The starting design was an antibody Fv directed at cyclin-dependent kinases regulatory subunit 1 from Oryza. It sat with its heavy-chain loops against the target's strands and its light chain alongside. Every effect on binding described here comes from computed structures and outcomes, with nothing measured in a laboratory.

Target: MGQIQYSEKYFDDTYEYRHVVLPPEVAKLLPKNRLLSENEWRAIGVQQSRGWVHYAIHRPEPHIMLFRRPLNFQQQQEAAAAAAAQMLPK

Starting design, numbered sequentially along each chain: VH: EVQLVESGGGLVQPGGSLRLSCAASGYSIILFLIHWVRQAPGKGLEWVGMIVPLLGTTRFNPNFKDRFTISADTSKNTAYLQMNSLRAEDTAVYYCATLAYDDDHKDYWGQGTLVTVSS VL: DIQMTQSPSSLSASVGDRVTITCKSSQSLYSSSSGKNLLAWYQQKPGKAPKLLIYWASNLESGVPSRFSGSGSGTDFTLTISSLQPEDFATYYCQQYKRLPWTFGQGTKVEIK

Predicted complex (target, then binder):
């Protein structure tokens, strides 16, 4: 049984990216022409930190999943936590 | 063991062209970013550009825009640096490298290939 | 582009000396997505490819001797060799990898006194 392989990260001015190569046994579980939610790609065994979005299908080799996440994801999470704390009763 | 081997360097006249190869072994290049870095004799390191071999996406140092292109042939596990309109200042040792800064990364560099641009 | 400035350009030192090399970036290298400063230090000996010493400003690469250390944050970074060894006479480069194009400092040559 092959292993799921994870690429190095790469980025542009807005996002960081990575792609994940599924072995044949896992790739057979992919629905055709559909992006997976976080729960769905975790269910097939992909393991990575929060915030990654399956944003595109790699048409030449559909067993390769393309992921991205905002470059300021941690900052966005910290801002959301701060906003939630301001809404809590004292 | 991951290895990167550059080839294709040599002597070329100004205005000429040369294609460098970066052959990878031990892992598939679709899992890497492949960078090209050069070093003129007695000088420091200069980042030339990079490719995401799976996607063919490239990024370049603006100093090289329009003269150099980077490509990959994933079936040969090889990346390429095509250099056109070469000038004397392009004389350098050219390295290919992987620059992985994640928890499981490794630092892989080739030994370099010398390009000499001289009339 | 982020400019990287190293100091000094060269230095002479004896075996056993403590050596410090500084690197200053024109912009902050802190990444909110990773929580790290995206700065690396490389060692290069004549005729050889560069070798990674430090990543994330302060993390020691596997196989690198513990006499090497990195410190700093934001725009100001330091590479320290606590007790210089004969094999440490080389040129050292800092490199930022926060924004393209990647840029290196001009290098610091460490020579035997």
């Amino acid at each position: 049984m092959g292993q799921i392989q994870y690429s190095e990260k790469y980025f542009d001015d807005t996002y960081e990216y990575r792609h994940v190569v599924l072995p044949p046994e896992v790739a057979k579980l992919l629905p055709k022409n559909r992006l997976l939610s976080e729960n769905e790609w975790r269910a097939i065994g992909v393991q990575q930190s929060r915030g990654w979005v399956h944003y595109a299908i790699h048409r030449p080799e559909p067993h390769i999943m393309l992921f991205r996440r905002p470059l300021n994801f941690q900052q966005q999470q910290e801002a959301a936590a701060a906003a939630a704390a301001q809404m809590l009763p004292k | 063991e991951v290895q990167l081997v550059e080839s294709g360097g040599g002597l070329v006249q100004p205005g000429g062209s040369l294609r460098l190869s970066c052959a990878a072994s031990g892992y598939s290049i679709i899992l890497f970013l492949i960078h090209w870095v050069r070093q003129a004799p007695g000088k420091g390191l200069e980042w030339v550009g990079m490719i995401v071999p799976l996607l063919g996406t490239t990024r370049f140092n603006p100093n090289f825009k329009d003269r150099f292109t980077i490509s990959a042939d994933t079936s040969k596990n090889t990346a390429y640096l095509q250099m056109n309109s070469l000038r004397a200042e392009d004389t350098a040792v050219y390295y290919c490298a992987t620059l992985a800064y994640d928890d499981d990364h490794k630092d892989y560099w080739g030994q370099g290939t010398l390009v000499t641009v001289s009339s | 582009d982020i400019q990287m400035t190293q100091s000094p350009s060269s230095l002479s030192a004896s075996v056993g000396d403590r050596v410090t090399i500084t690197c200053k970036s024109s912009q902050s290298l802190y990444s909110s997505s990773s929580g790290k400063n995206l700065l690396a230090w490389y060692q290069q000996k004549p005729g050889k490819a560069p070798k990674l010493l430090i990543y994330w400003a302060s993390n020691l690469e596997s196989g690198v001797p513990s006499r090497f250390s990195g410190s700093g944050s934001g725009t100001d970074f330091t590479l320290t060799i606590s007790s210089l060894q004969p094999e440490d006479f080389a040129t050292y480069y800092c490199q930022q990898y926060k924004r393209l194009p990647w840029t290196f400092g001009q290098g610091t040559k460490v020579e035997i006194k």

Heavy-chain I30, L31 and L33 in CDR-H1 hydrogen-bonded through their backbones to target H19 and E8. Heavy-chain L33, V52 and L55 surrounded target Y10, while L54 lay against target H19, H58 and I64. Light-chain S33 hydrogen-bonded to the backbone of target L71, and light-chain W102 met target F11.

Heavy-chain L33F/D102N scored far below the starting design. L33 had rested on target Y10, and D102 had grazed target K9. The mutant could not be placed reliably, so crowding by the ring and loss of charge near the lysine were both only possibilities.

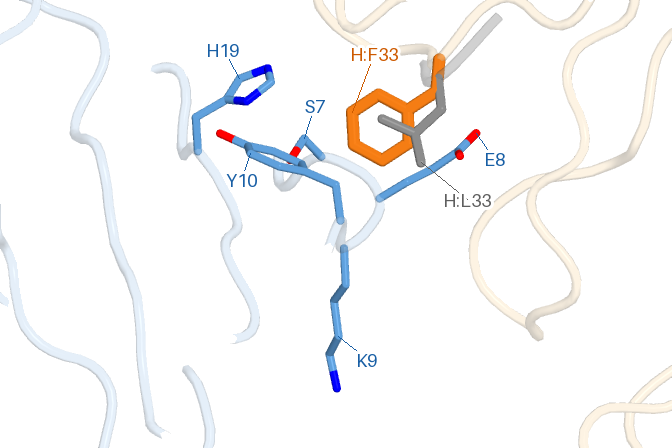
Heavy-chain L33F near target E8, K9 and Y10, with the old side chain gray, the new one orange and target residues blue. In every panel, a dashed line is a polar contact in that particular model; the description keeps to bonds found in a majority of the models.

Heavy-chain L54T with light-chain S32E/S33Y greatly reduced predicted binding. Threonine offered less nonpolar surface for target H19, H58 and I64, and tyrosine replaced the serine bonded to target L71. With no dependable model of the complex, the cause stayed open.

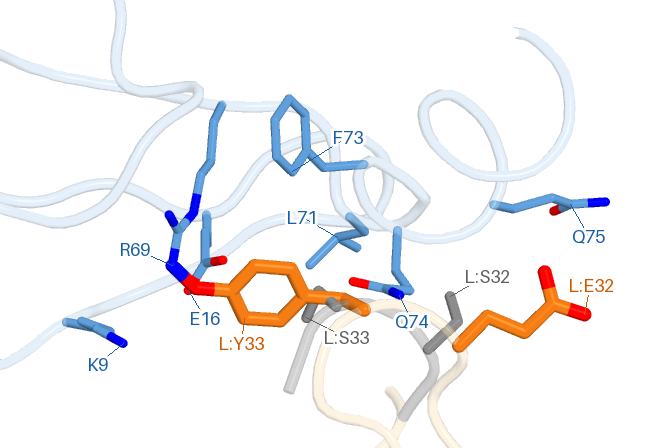
Light-chain S32E/S33Y near target L71, Q74 and Q75.

Heavy-chain F32K/L54F/A100Y was predicted to be deleterious. The mutations put a charge and a large ring at positions bordering target E8, and another ring beside target H58. Crowding was plausible, but the mutant's placement was too uncertain to show it.

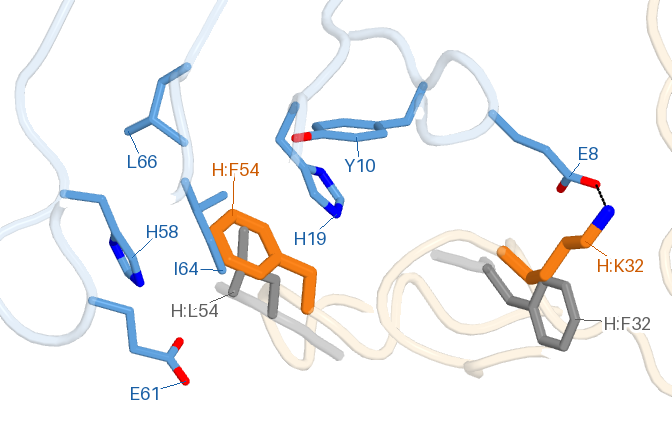
Heavy-chain F32K/L54F with target E8, H19, H58 and I64.

Heavy-chain T98Y/L99H with light-chain S32Y scored below the incumbent, still the starting design. Heavy-chain T98 and light-chain S32 had only brushed target E8 and Q75, respectively. There may have been little room for tyrosines, though no trustworthy arrangement emerged.

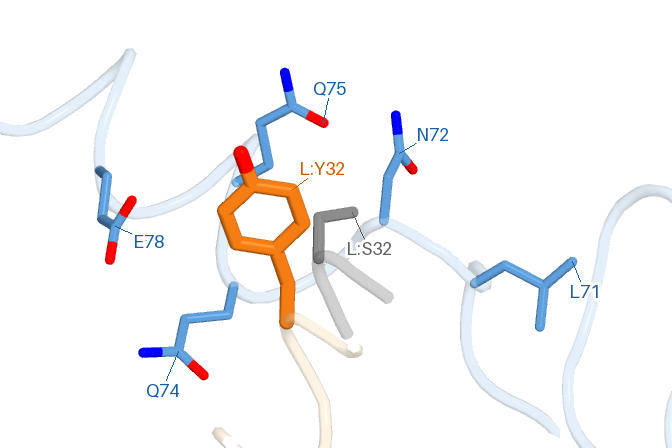
Light-chain S32Y near target N72, Q74 and Q75.

Heavy-chain L33V improved predicted binding and became the incumbent. Valine kept the backbone hydrogen bond to target E8 and the contact with Y10. Elsewhere, heavy-chain H105 gained a hydrogen bond to the backbone of target Y6, while heavy-chain L55 left target L66. The shorter branched side chain may have let the loop settle more comfortably.

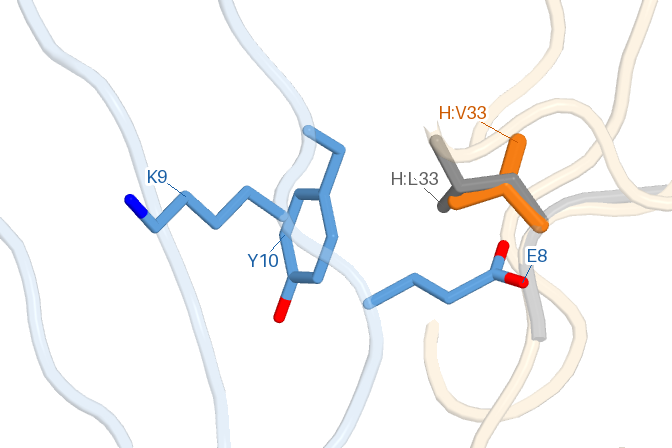
Heavy-chain L33V beside target E8, K9 and Y10.

Heavy-chain Y27W/L31F scored below the incumbent. Tryptophan leaned more fully on target Q5. Phenylalanine kept Q5 and the backbone bond to E8 but traded target S7 for V21, and heavy-chain L55 regained target L66. The contacts gave no clear reason for the decline.

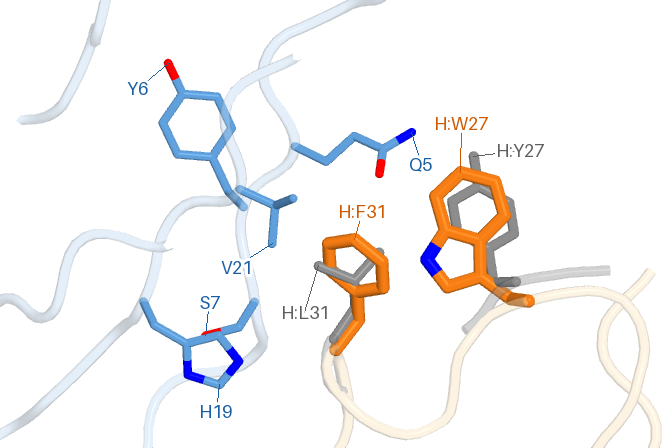
Heavy-chain Y27W/L31F near target Q5, S7 and V21.

Heavy-chain V33A was predicted to be strongly deleterious. Valine had covered target Y10, whereas the alanine mutant found no reliable position on the target. A lone methyl group was probably too small to reach the ring.

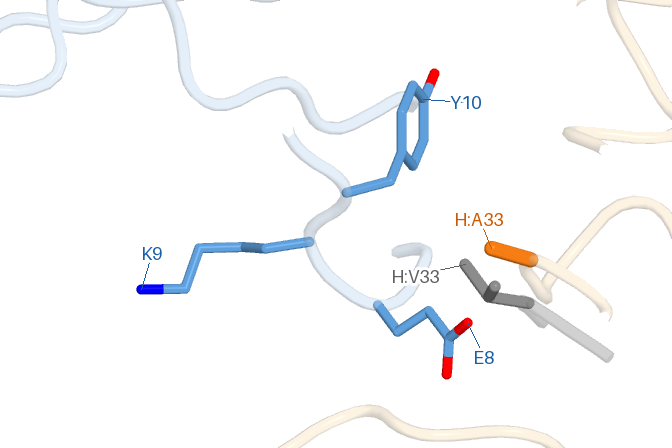
Heavy-chain V33A with target E8, K9 and Y10.

Heavy-chain F32L with light-chain L100N was predicted to be beneficial, and both were carried forward. Leucine lay against target E8 as phenylalanine had, light-chain position 100 stayed clear of the target, and light-chain S32 lost a hydrogen bond to target Q75. These contacts neither explained the gain nor showed which mutation supplied it.

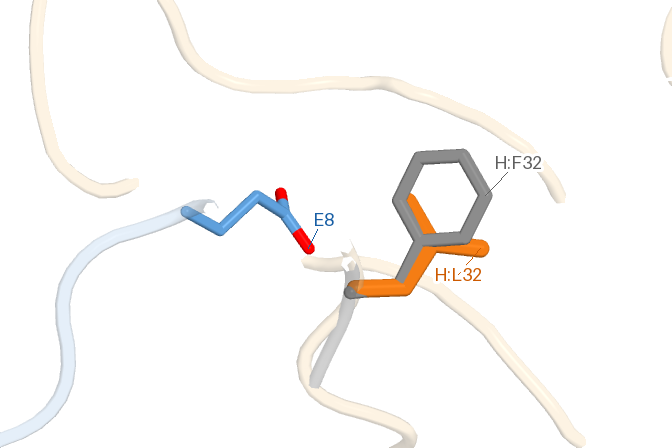
Heavy-chain F32L next to target E8.

Heavy-chain T98I reduced predicted binding. Threonine had by then settled against target E8, which isoleucine only skimmed. A small hydroxyl-bearing side chain probably suited the glutamate better than a larger hydrocarbon.

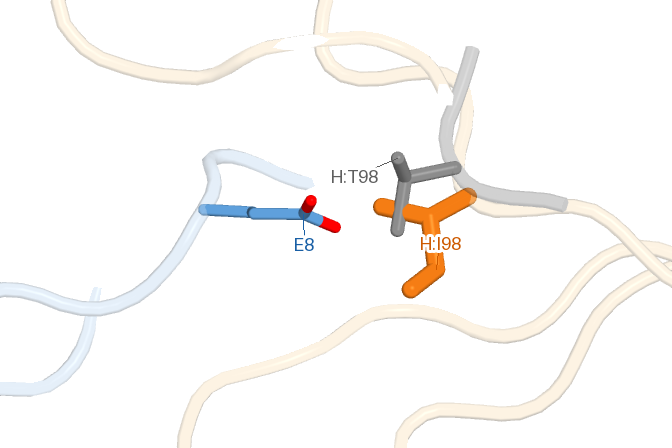
Heavy-chain T98I next to target E8.

Heavy-chain L32F/V33N scored below the incumbent. Phenylalanine made only glancing contact with target E8. Asparagine kept the backbone bond to E8 and added one to the backbone of target K9, but gave up nonpolar contact with E8 and Y10. That loss may have outweighed the polar gains, which included the restored bond from light-chain S32 to target Q75.

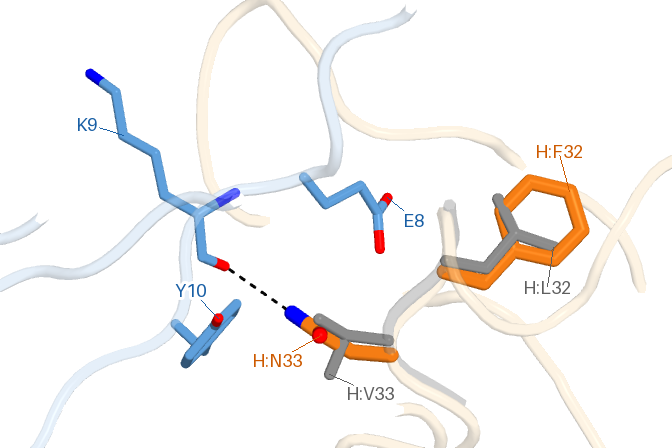
Heavy-chain L32F/V33N with target E8, K9 and Y10.

With heavy-chain L31F/L32Y/L54I, predicted binding was sharply reduced. The leucines had fitted against target Q5 and S7, E8, and the patch around H58. All were reshaped at once and the complex was modelled without confidence, so none could be singled out.

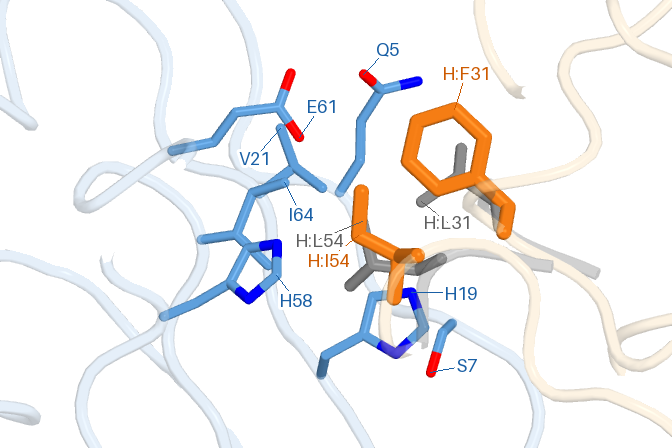
Heavy-chain L31F/L54I near target Q5, S7, H19, H58 and I64.

Heavy-chain V33M was predicted to be deleterious. Methionine retained valine's contacts with target E8 and Y10, and light-chain S32 gained one with target Q75. Taken with leucine and alanine, this suggested that the site favored valine's compact shape over either a longer or a shorter side chain.

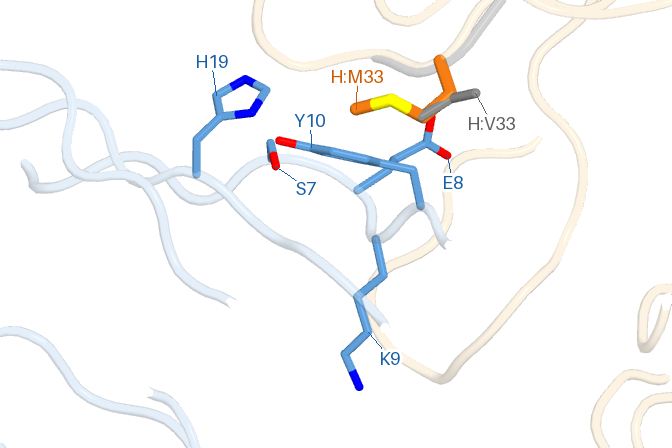
Heavy-chain V33M among target S7, E8, Y10 and H19.

Heavy-chain V33Y/L55F/L99Y scored far below the incumbent. V33 and L55 had both touched target Y10, while L99 had no lasting contact. Rings on both sides of Y10 may have overfilled the site, although the prediction was too uncertain to confirm it.

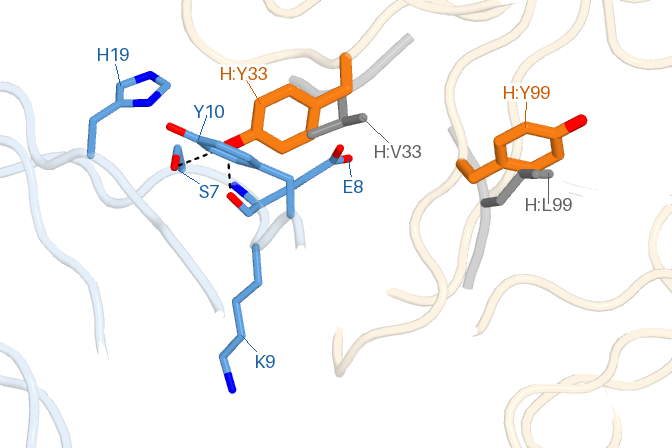
Heavy-chain V33Y/L99Y near target E8, Y10 and H19.

Heavy-chain V33A with light-chain S31D/L38W greatly reduced predicted binding. Alanine held the backbone bond to target E8 but lost the side-chain contacts with E8 and Y10. Light-chain W38 newly reached target F11 and L71, and D31 remained uninvolved. The added aromatic surface apparently could not offset an alanine that had already fared badly alone.

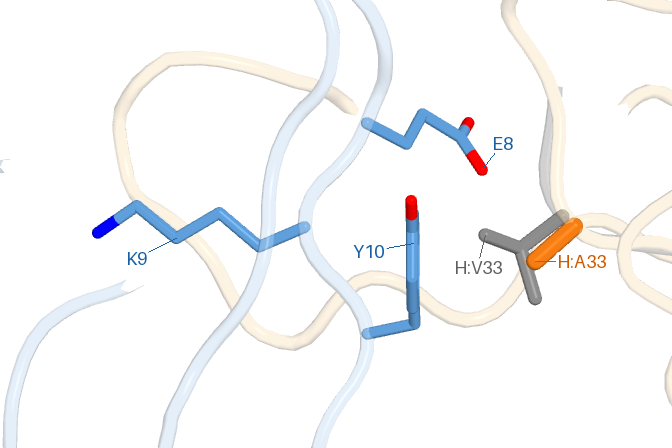
Heavy-chain V33A beside target E8, K9 and Y10.

Heavy-chain L32M was predicted to be roughly neutral, and leucine stayed. Methionine touched target E8 more lightly, while light-chain S32 gained contact with target N72 and Q75, and light-chain S33 hydrogen-bonded to target E16. These shifts may have balanced out.

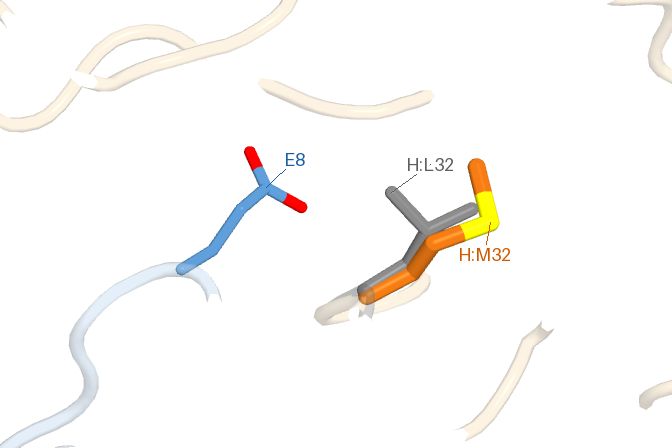
Heavy-chain L32M beside target E8.

Heavy-chain T98N/Y101Q scored far below the incumbent. Heavy-chain N98 and H105 both gained hydrogen bonds to target E8, and position 101 had no consistent contact before or after. However, heavy-chain V33 lost its backbone bond to E8, and L32 lost its contact there. The new partners may have drawn the glutamate away from CDR-H1.

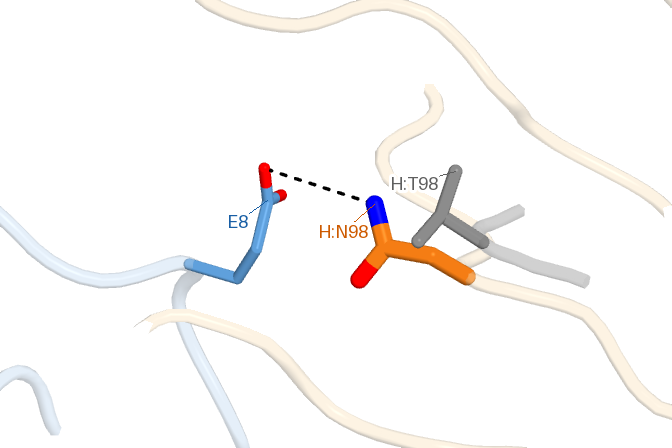
Heavy-chain T98N beside target E8.

Heavy-chain A100P/D107N with light-chain L29S scored above the incumbent and replaced it. None of these positions touched the target consistently, before or after, so the benefit was presumably indirect. Proline could have stiffened CDR-H3, whose Y101 now reached the target, but no mutation was isolated.

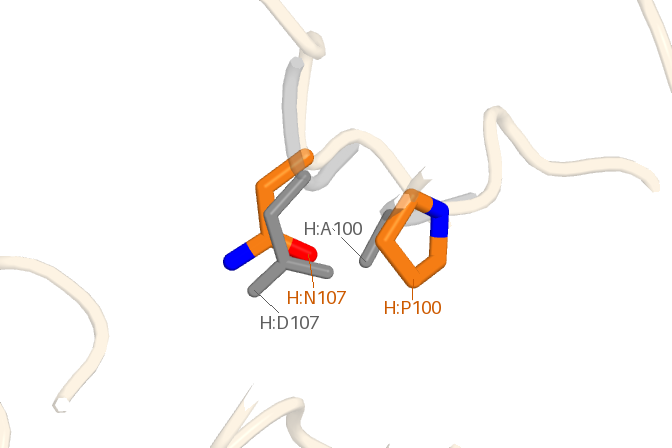
Heavy-chain A100P/D107N, with no target residue near enough to draw.

Heavy-chain Y101D with light-chain S32Y was predicted to be strongly deleterious. Y101 had lain against target K9 and F11 and hydrogen-bonded to E16, whereas aspartate bonded only to the K9 backbone. Heavy-chain D104 lost its salt bridges to target K9 and R18 and approached the like-charged E8, although heavy-chain D103 picked up R18. Light-chain Y32 exchanged serine's hydrogen bond to target Q75 for contact with Q74 and Q75. A disturbed CDR-H3 was a plausible cause, but the mutations were not separated.

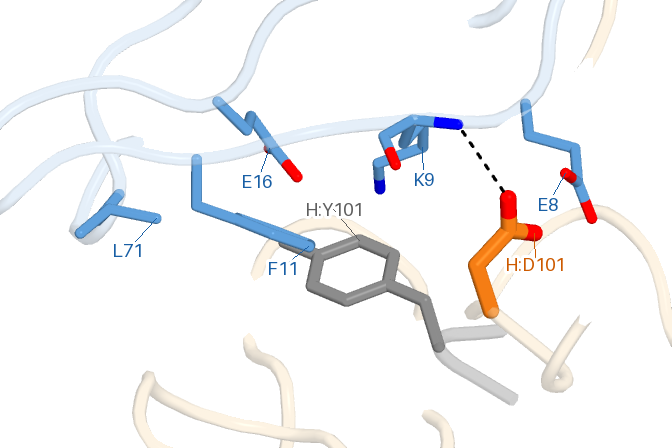
Heavy-chain Y101D among target E8, K9, F11 and E16.

The best design overall carried heavy-chain F32L/L33V/A100P/D107N and light-chain L29S/L100N. It scored far above the start, with a confidently predicted interface.

Final design: VH: EVQLVESGGGLVQPGGSLRLSCAASGYSIILLVIHWVRQAPGKGLEWVGMIVPLLGTTRFNPNFKDRFTISADTSKNTAYLQMNSLRAEDTAVYYCATLPYDDDHKNYWGQGTLVTVSS VL: DIQMTQSPSSLSASVGDRVTITCKSSQSSYSSSSGKNLLAWYQQKPGKAPKLLIYWASNLESGVPSRFSGSGSGTDFTLTISSLQPEDFATYYCQQYKRNPWTFGQGTKVEIK

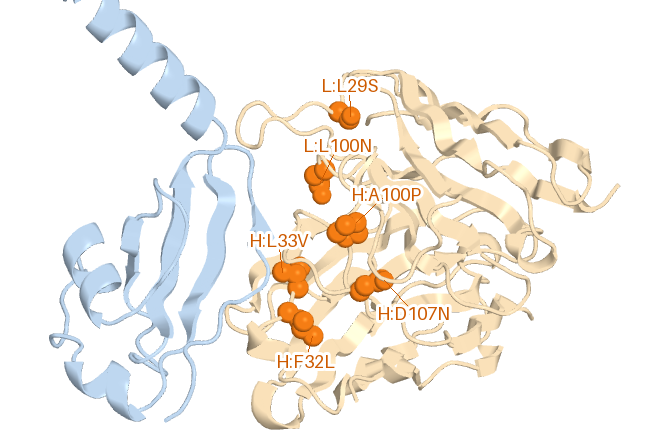
The final complex, with the target pale blue, the binder pale orange and side chains that differ from the start as orange spheres.

The predictions favored a binder centered on target E8 and Y10. Backbone hydrogen bonds from heavy-chain L31, V33 and K106 held E8, with L32 and T98 alongside. Valine was the best residue tried at heavy-chain 33, threonine beat isoleucine at 98, and leucine or methionine served at 32. Aliphatic heavy-chain V52, L54 and L55 covered target Y10 and the H19, H58, I64 and L66 patch. In CDR-H3, aromatic Y101 met target K9, F11 and E16, while acidic D102 and D104 paired with K9, and D104 also with R18. Small polar light-chain S32 and S33 bonded to target Q75 and L71, and light-chain W102 covered F11.

The predictions disfavored shrinking or lengthening heavy-chain V33, and gaining polar contacts at the expense of those with target E8 and Y10. Every mutant that introduced an aromatic ring also scored lower, though each carried other mutations too.